# Minibinder mutations against an alpha/beta hydrolase

The target was an alpha/beta hydrolase, a protein whose fold consists of a central beta sheet flanked by helices. The site comprised an exposed strand and the helices and loops beside it.

Target sequence: MTATTTHVFLSHGLESGPGSTKILAMKQAAEELPGVTAVAVDHRSSKDPTTRLEQMRDAIEKAGAVPERTILAGSSMGGWVCAQTSAHQRVLGCFLLAPALALPRYPQSNPVIQADHIQIIHGWEDDVVPVVPVIELAQQQKLPMLVVPDGHRLENSLERVVSEFRQFLLRAGL

Starting binder, 65 residues: MVIRLYYDDDGKAKLRLIPDRNSSPASRRRARKLARYLRRYFRRNKNSLSFDDDDDDDFDDDDDD

Co-folded model of the target and the binder:
Amino acid sequence: MTATTTHVFLSHGLESGPGSTKILAMKQAAEELPGVTAVAVDHRSSKDPTTRLEQMRDAIEKAGAVPERTILAGSSMGGWVCAQTSAHQRVLGCFLLAPALALPRYPQSNPVIQADHIQIIHGWEDDVVPVVPVIELAQQQKLPMLVVPDGHRLENSLERVVSEFRQFLLRAGL
Amino acid sequence: MVIRLYYDDDGKAKLRLIPDRNSSPASRRRARKLARYLRRYFRRNKNSLSFDDDDDDDFDDDDDD
Repeated sequence: MTATTTHVFLSHGLESGPGSTKILAMKQAAEELPGVTAVAVDHRSSKDPTTRLEQMRDAIEKAGAVPERTILAGSSMGGWVCAQTSAHQRVLGCFLLAPALALPRYPQSNPVIQADHIQIIHGWEDDVVPVVPVIELAQQQKLPMLVVPDGHRLENSLERVVSEFRQFLLRAGL
Repeated sequence: MVIRLYYDDDGKAKLRLIPDRNSSPASRRRARKLARYLRRYFRRNKNSLSFDDDDDDDFDDDDDD
């Protein structure tokens, strides 16, 4: 049975770019798998989350990606972009690093995440996006979560992030 | 030490404390305090959270204040 190409779209945080360490590591992990194309979306032209949401949608459309073969992975504001994209259209997977959720200043603070496979990784010392409100949202929506001894940027958790991402892709059938 | 939040076949939330070989004693203590808080929070709001891990969680069945 010939599978349609699986697309992974990676969304970086507010002050970083498509070349950030976590984004490149996840992109490389995805590209190791046959039948997978990975796109690191470049959001640097705007810091506005609504504009970044449209950039993600444009990247998905340009790639011809189908929702049931689409994986969204993002960090911080990019996590929100992925979550909100899935709220508008169910996808295969949603892998979120310290996602900017439960923050009242976002256009939607509590997106209803729609994906067959979901994983959140969040630092319990995160002083930008507090972990407890994200855990509460995760419980309300039944979102699996890994809470680690780290801060917002997960700087001491890169190996764990990449390992979890590889396992996530395998669980999603890739 | 890391904390995994997941859901059983009935959709009930569960927490598992996973040892981390590089965790400091302070980090492990903070993880246990966070886990204890979450058990109390979810008992008040859902009465459905349980811990499914290899470490001891006997003291985490305290009544909430």

All structures and binding effects described here were predicted by computation, and none was measured experimentally.

The binder's first strand paired with the target strand running from Met145 to Val148, while its first helix lay against target Trp124 and the helix spanning Val132 to Gln139. Each design was made from the current lead, initially the starting binder, and compared with it.

## Design 1: valine in place of both Ser27 and Ala31

Both mutations lay in the binder's helix, where Ser27 grazed target Trp124 and Pro149, and Ala31 rested against Trp124. The modelled interface deteriorated, and the pair was dropped.

Val27 only brushed Pro149, and Val31 kept little contact with Trp124. Valine branches close to the backbone and is less suited to helices than alanine, so either mutation may have disturbed the fit.

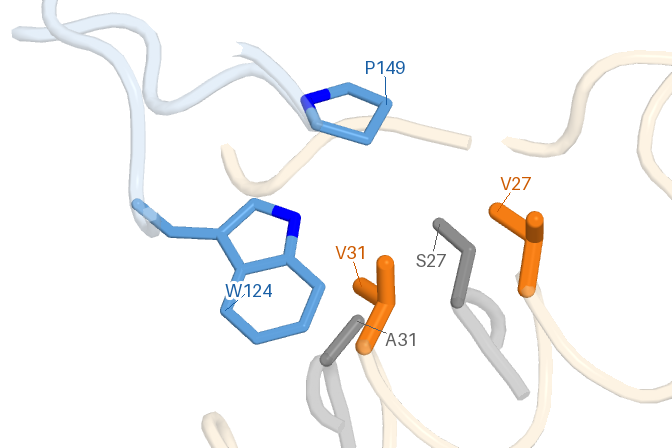
Valine in place of Ser27 and Ala31 near target Trp124 and Pro149, with old side chains gray, new ones orange and target residues blue. The close-ups each come from a single predicted structure, whose polar contacts are dashed; the discussion ignores those that don't recur across predictions.

## Design 2: glutamine in place of Tyr7, asparagine in place of Arg30

On the binder's strand, Tyr7 hydrogen-bonded to the backbone of target Ala138 and Leu143 and packed against Gln139 and Lys142 through Pro144. Helix residue Arg30 formed a salt bridge with target Glu125. Predicted binding was weaker, so neither mutation was kept.

Gln7 retained only Lys142, and Asn30 just grazed Trp124. Losing the broad aromatic surface was a plausible cause, though the two mutations could not be separated.

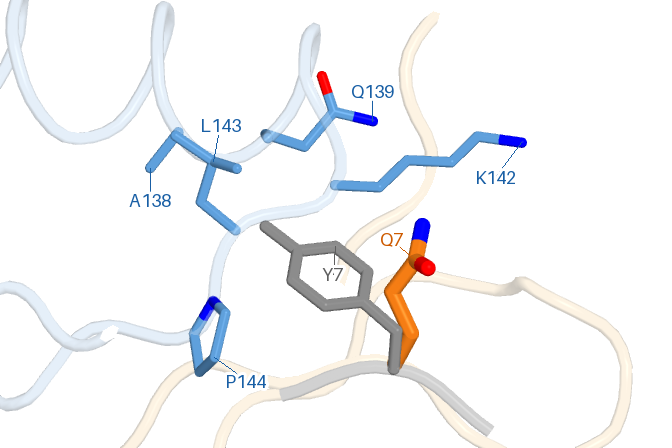
Glutamine in place of Tyr7, with target Ala138, Gln139, Lys142, Leu143 and Pro144.

## Design 3: phenylalanine in place of Ile3, arginine in place of Leu5

Binder Ile3 and Leu5 made backbone hydrogen bonds with target Val147 and Met145, respectively, and Leu5 also packed against Met145. The modelled interface deteriorated sharply, and both mutations were discarded.

The binder could no longer be placed reliably. A bulky ring or a charge on this largely nonpolar face may have disrupted the strand pairing.

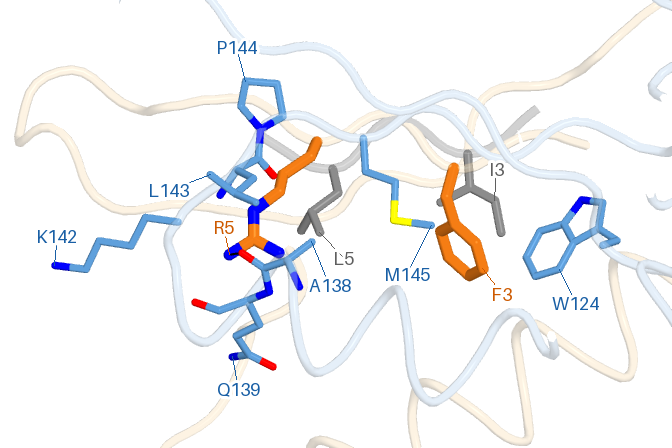
Phenylalanine in place of Ile3 and arginine in place of Leu5, with target residues including Trp124, Leu143 and Met145.

## Design 4: phenylalanine in place of Val2, alanine in place of Ile3

Binder Val2 lay against target Leu146 and Val148, next to Ile3 and its backbone bond to Val147. Predicted binding was essentially unchanged, and the current lead stayed.

Phe2 contacted Val148, Pro149 and Arg160, while Ala3 preserved the backbone bond and touched Trp124. Binder Met1 and Leu38 also gained contacts with Trp124, but Asp20 lost its salt bridge to target Arg160, and Arg4 came near that like charge. Gains and losses may have cancelled.

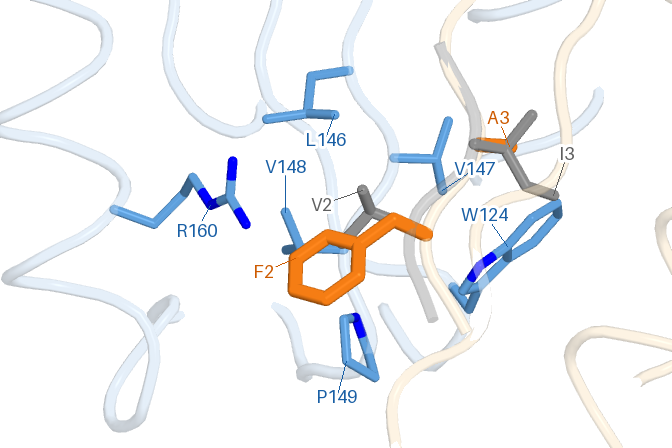
Phenylalanine in place of Val2 and alanine in place of Ile3, with target Trp124, Leu146 through Pro149, and Arg160.

## Design 5: tyrosine in place of Phe42

This mutation added a hydroxyl to a binder helix residue that packed against target Ile135 and Gln139. It gave weaker predicted binding and was set aside.

Tyr42 kept only the Gln139 contact. The longer, more polar side chain may have fitted poorly against the target helix.

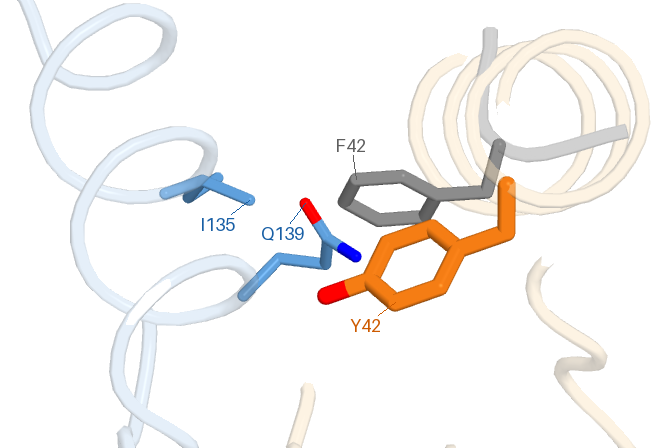
Tyrosine in place of Phe42, with target Ile135 and Gln139.

## Design 6: glutamine in place of Ile3

The binder residue whose backbone paired with target Val147 was now mutated alone. Predicted binding became much weaker, and the lead was retained.

No dependable binding arrangement emerged. Glutamine can make the same backbone bonds as isoleucine, which pointed to the side chain: a polar amide was probably unwelcome where the smaller, nonpolar alanine had been tolerated.

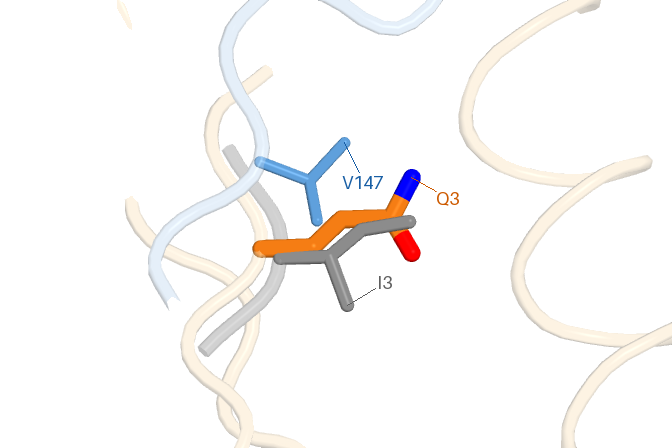
Glutamine in place of Ile3, with target Val147.

## Design 7: arginine in place of Met1, lysine in place of Leu5

At the binder's tip, Met1 lightly touched target Trp124 and Pro149, while Leu5 paired with and packed against Met145. A large deterioration of the modelled interface followed, and neither mutation was carried forward.

The binder's placement was again uncertain. As in design 3, position 5 carried a positive charge, making it the likelier cause, although both designs included a second mutation.

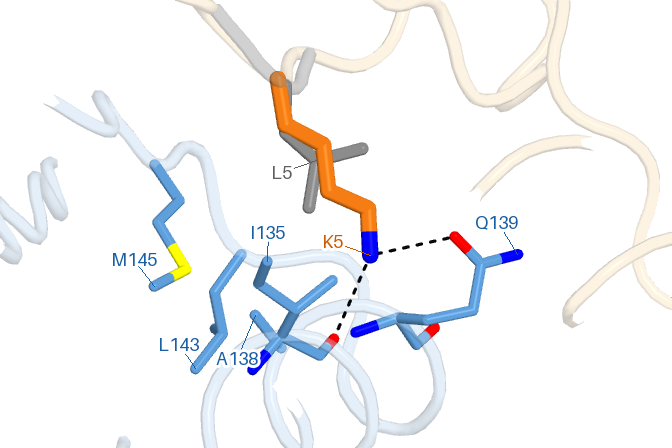
Lysine in place of Leu5, with target Ile135, Ala138, Gln139, Leu143 and Met145.

## Design 8: phenylalanine in place of Met1, leucine in place of Lys46

Both were binder loop residues: Met1 skimmed target Trp124 and Pro149, and Lys46 had no consistent partner. The modelled interface was about as good as before, so the lead stood.

Phe1 remained peripheral, and Leu46 reached target Gln139. Extra nonpolar surface at these margins apparently added little.

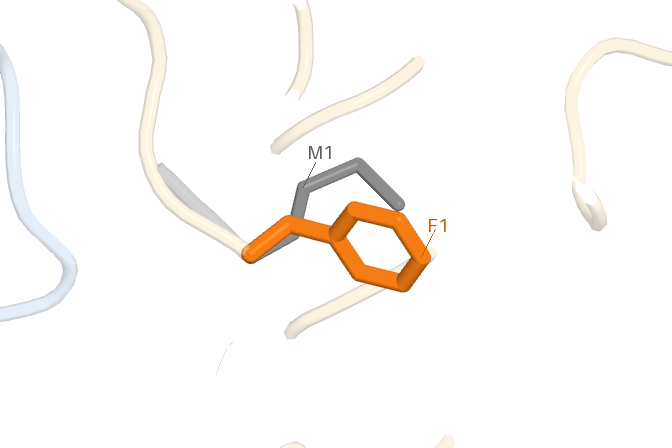
Phenylalanine in place of Met1, with no target residue close enough to be drawn.

## Design 9: histidine in place of Arg30, leucine in place of Tyr41

In the binder's helix, Arg30 formed a salt bridge with target Glu125, and Tyr41 lay against Glu136. The modelled interface improved, and this design became the current lead.

His30 gave up the salt bridge and packed against Trp124, while Leu41 maintained the Glu136 contact. A ring against tryptophan may have been worth more than an exposed charge pair, but leucine, which favors helices, could also have contributed.

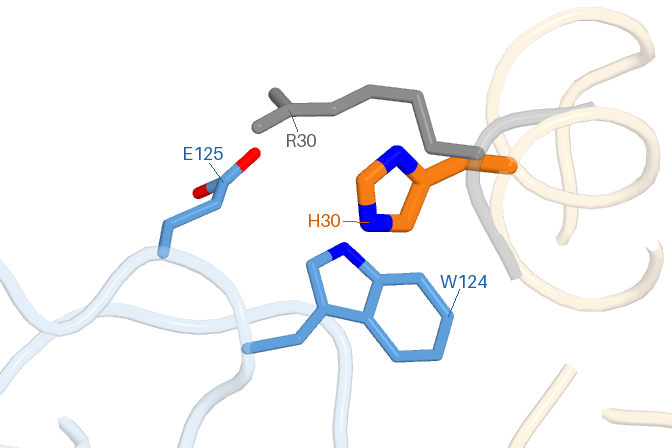
Histidine in place of Arg30, with target Trp124 and Glu125.

## Design 10: histidine in place of Asp20

From a binder loop, Asp20 formed a salt bridge with target Arg160. With the mutation, predicted binding was weaker, and aspartate was kept.

His20 made only glancing contact with Arg160. Removing a negative charge beside that arginine was the likely cost, although design 4 had tolerated loss of the bridge with aspartate still present.

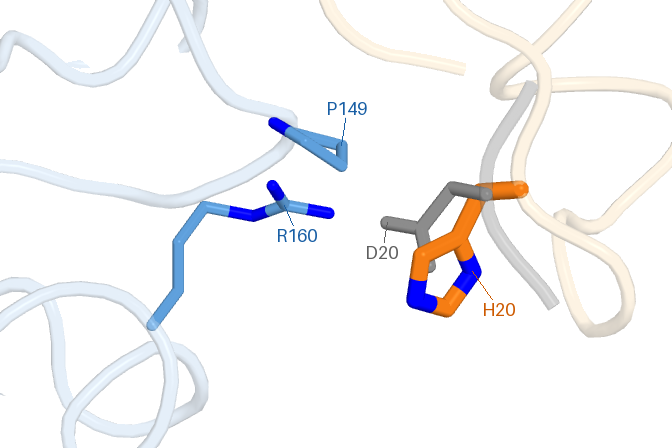
Histidine in place of Asp20, with target Pro149 and Arg160.

## Design 11: glutamate in place of Ile3, methionine in place of Arg4

In the binder's strand, Ile3 paired with target Val147, and Arg4 lay along Leu146. The modelled interface deteriorated severely, and the pair was rejected.

The prediction settled on no trustworthy placement. Glutamate probably repeated the problem of glutamine at position 3, now with a full charge. The effect of Met4 remained unresolved.

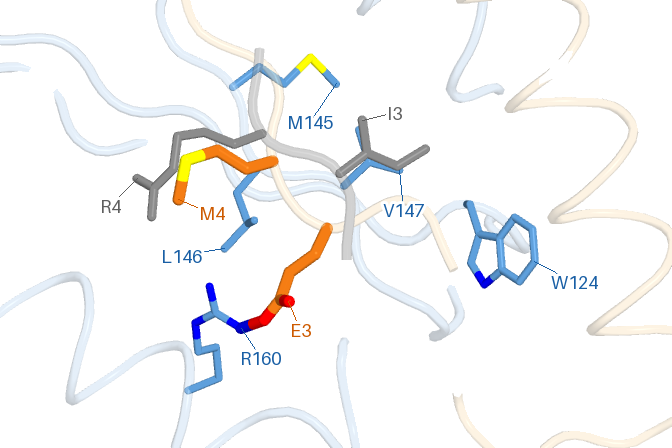
Glutamate in place of Ile3 and methionine in place of Arg4, with target Trp124, Met145 through Val147, and Arg160.

## Design 12: isoleucine in place of Leu5

This mutation moved a methyl branch in the binder residue that paired with and packed against target Met145. Predicted binding was stronger, and the design took over as the current lead.

Ile5 kept the backbone bond but shifted its packing to Ile135. Isoleucine's preference for strands and its fit against the target helix probably helped. The gain came even though binder Tyr7 lost its hydrogen bonds to Ala138 and Leu143 and its contact with Pro144.

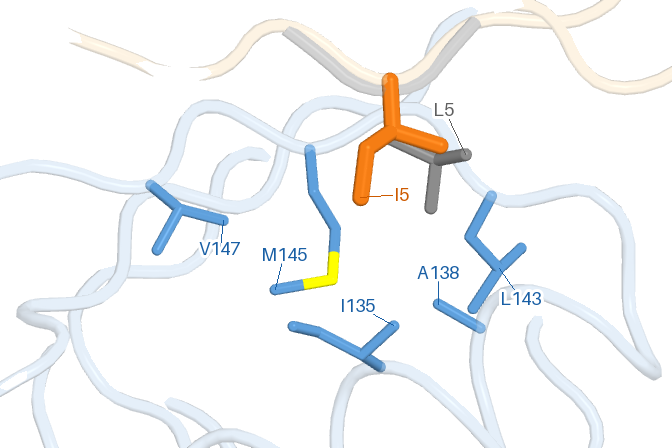
Isoleucine in place of Leu5, with target residues including Ile135, Met145 and Val147.

## Design 13: lysine in place of His30, isoleucine in place of Leu34

Both binder residues packed against target Trp124, one helical turn apart. The modelled interface deteriorated, leaving the lead unchanged.

Lys30 exchanged Trp124 for a salt bridge with Glu125, Ile34 stayed on Trp124, and binder Tyr7 picked up Gln139. Together with design 9, this suggested that ring packing suited position 30 better than charge pairing, though isoleucine may also have fitted the helix less well.

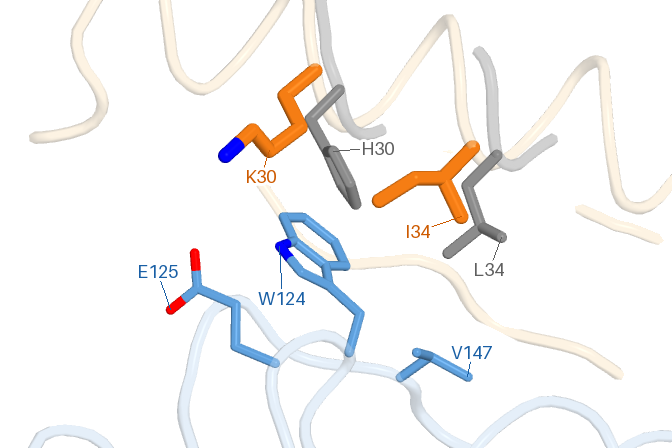
Lysine in place of His30 and isoleucine in place of Leu34, with target Trp124, Glu125 and Val147.

## Design 14: alanine in place of Tyr7

In the current lead, this binder strand residue rested against target Lys142 and Leu143. Removing its ring weakened predicted binding, so tyrosine stayed.

Ala7 scarcely reached Lys142, and binder Val2 lost a contact with target Arg160. The ring's packing apparently mattered even without the earlier hydrogen bonds.

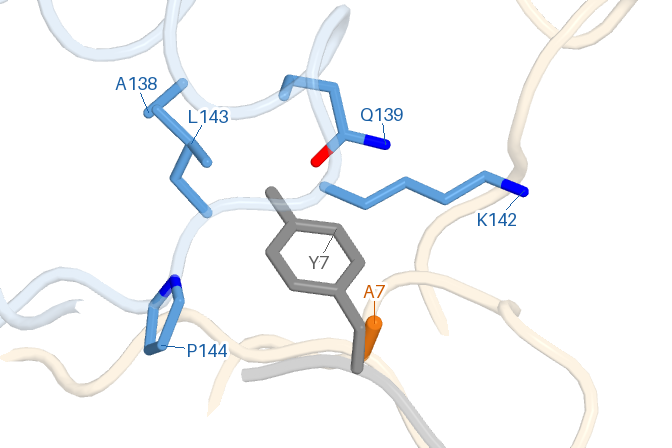
Alanine in place of Tyr7, with target Ala138, Gln139, Lys142, Leu143 and Pro144.

## Design 15: histidine in place of Arg21

Binder loop residue Arg21 had no persistent contact with the target. Predicted binding held about level, and the mutation was not adopted.

His21 found no steady partner either, which probably explained the indifference.

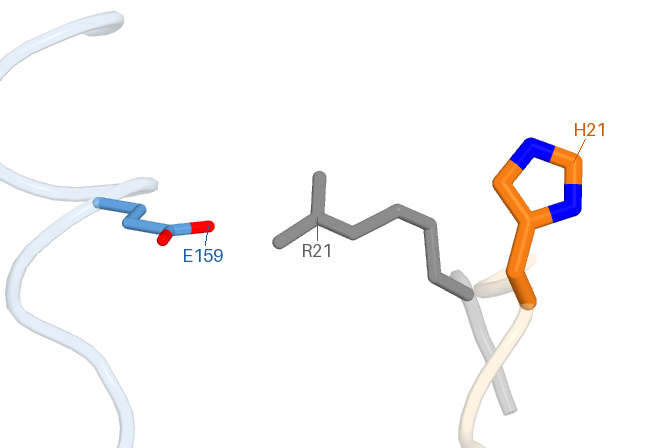
Histidine in place of Arg21, with target Glu159.

## Design 16: leucine in place of both Val2 and Phe42

On the binder's strand, Val2 touched target Leu146, Val148 and Arg160. On its helix, Phe42 packed against Ile135 and Gln139. The modelled interface improved, making this the current lead.

Leu2 kept all of valine's partners and added Pro149. Leu42 left Ile135 but packed against Gln139 and formed a backbone hydrogen bond with it, and binder Tyr7 also gained Gln139. These contacts may have outweighed the loss of binder Asp20's bridge to Arg160, the loss of Tyr37's packing on Val132, and Arg4's approach to the like-charged Arg160. Neither leucine was tested alone.

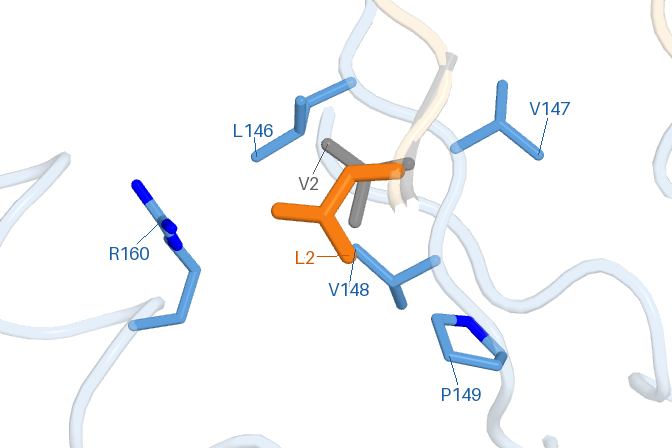
Leucine in place of Val2, with target Leu146 through Pro149 and Arg160.

## The resulting binder

Design 16 was the best overall, with a confidently modelled interface and much stronger predicted binding than the start. It carried leucine in place of Val2, Tyr41 and Phe42, isoleucine in place of Leu5, and histidine in place of Arg30.

Final sequence: MLIRIYYDDDGKAKLRLIPDRNSSPASRRHARKLARYLRRLLRRNKNSLSFDDDDDDDFDDDDDD

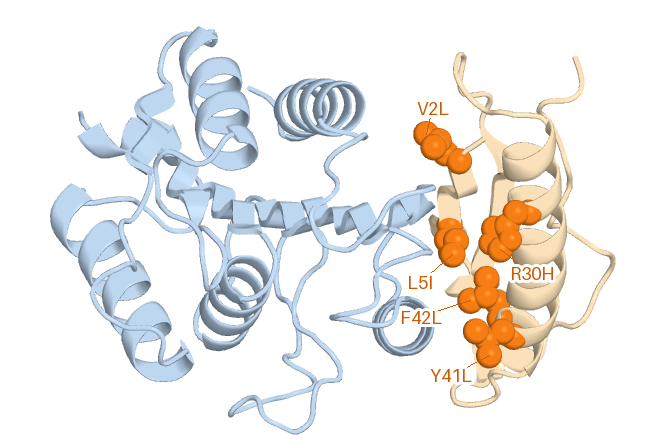
The final complex, with the target pale blue, the binder pale orange and side chains that differ from the start as orange spheres.

## What the predictions favored

The predictions favored a binder strand paired with target Met145 and Val147 and carrying nonpolar side chains: leucine at position 2 over Leu146, Val148 and Pro149, isoleucine at 3 beside Trp124, and isoleucine at 5 against Ile135. Binder Arg4 bridged to target Glu164, and position 7 was best served by tyrosine against Gln139, Lys142 and Leu143.

On the binder's helix, the preferred arrangement put His30, a small Ala31 and Leu34 around target Trp124. Leucines at 38, 41 and 42 met Ile135, Glu136 and Gln139, respectively, and binder Asn45 added a hydrogen bond to Gln139.

The clearest things to avoid were polar or charged side chains at binder position 3 and, on evidence from paired mutations, positive charges at 5. The predictions also disfavored shrinking Tyr7, tyrosine at 42, histidine at 20, and valines at 27 and 31 together. Salt bridges to target Glu125 and Arg160 appeared dispensable when strand pairing and close packing were maintained.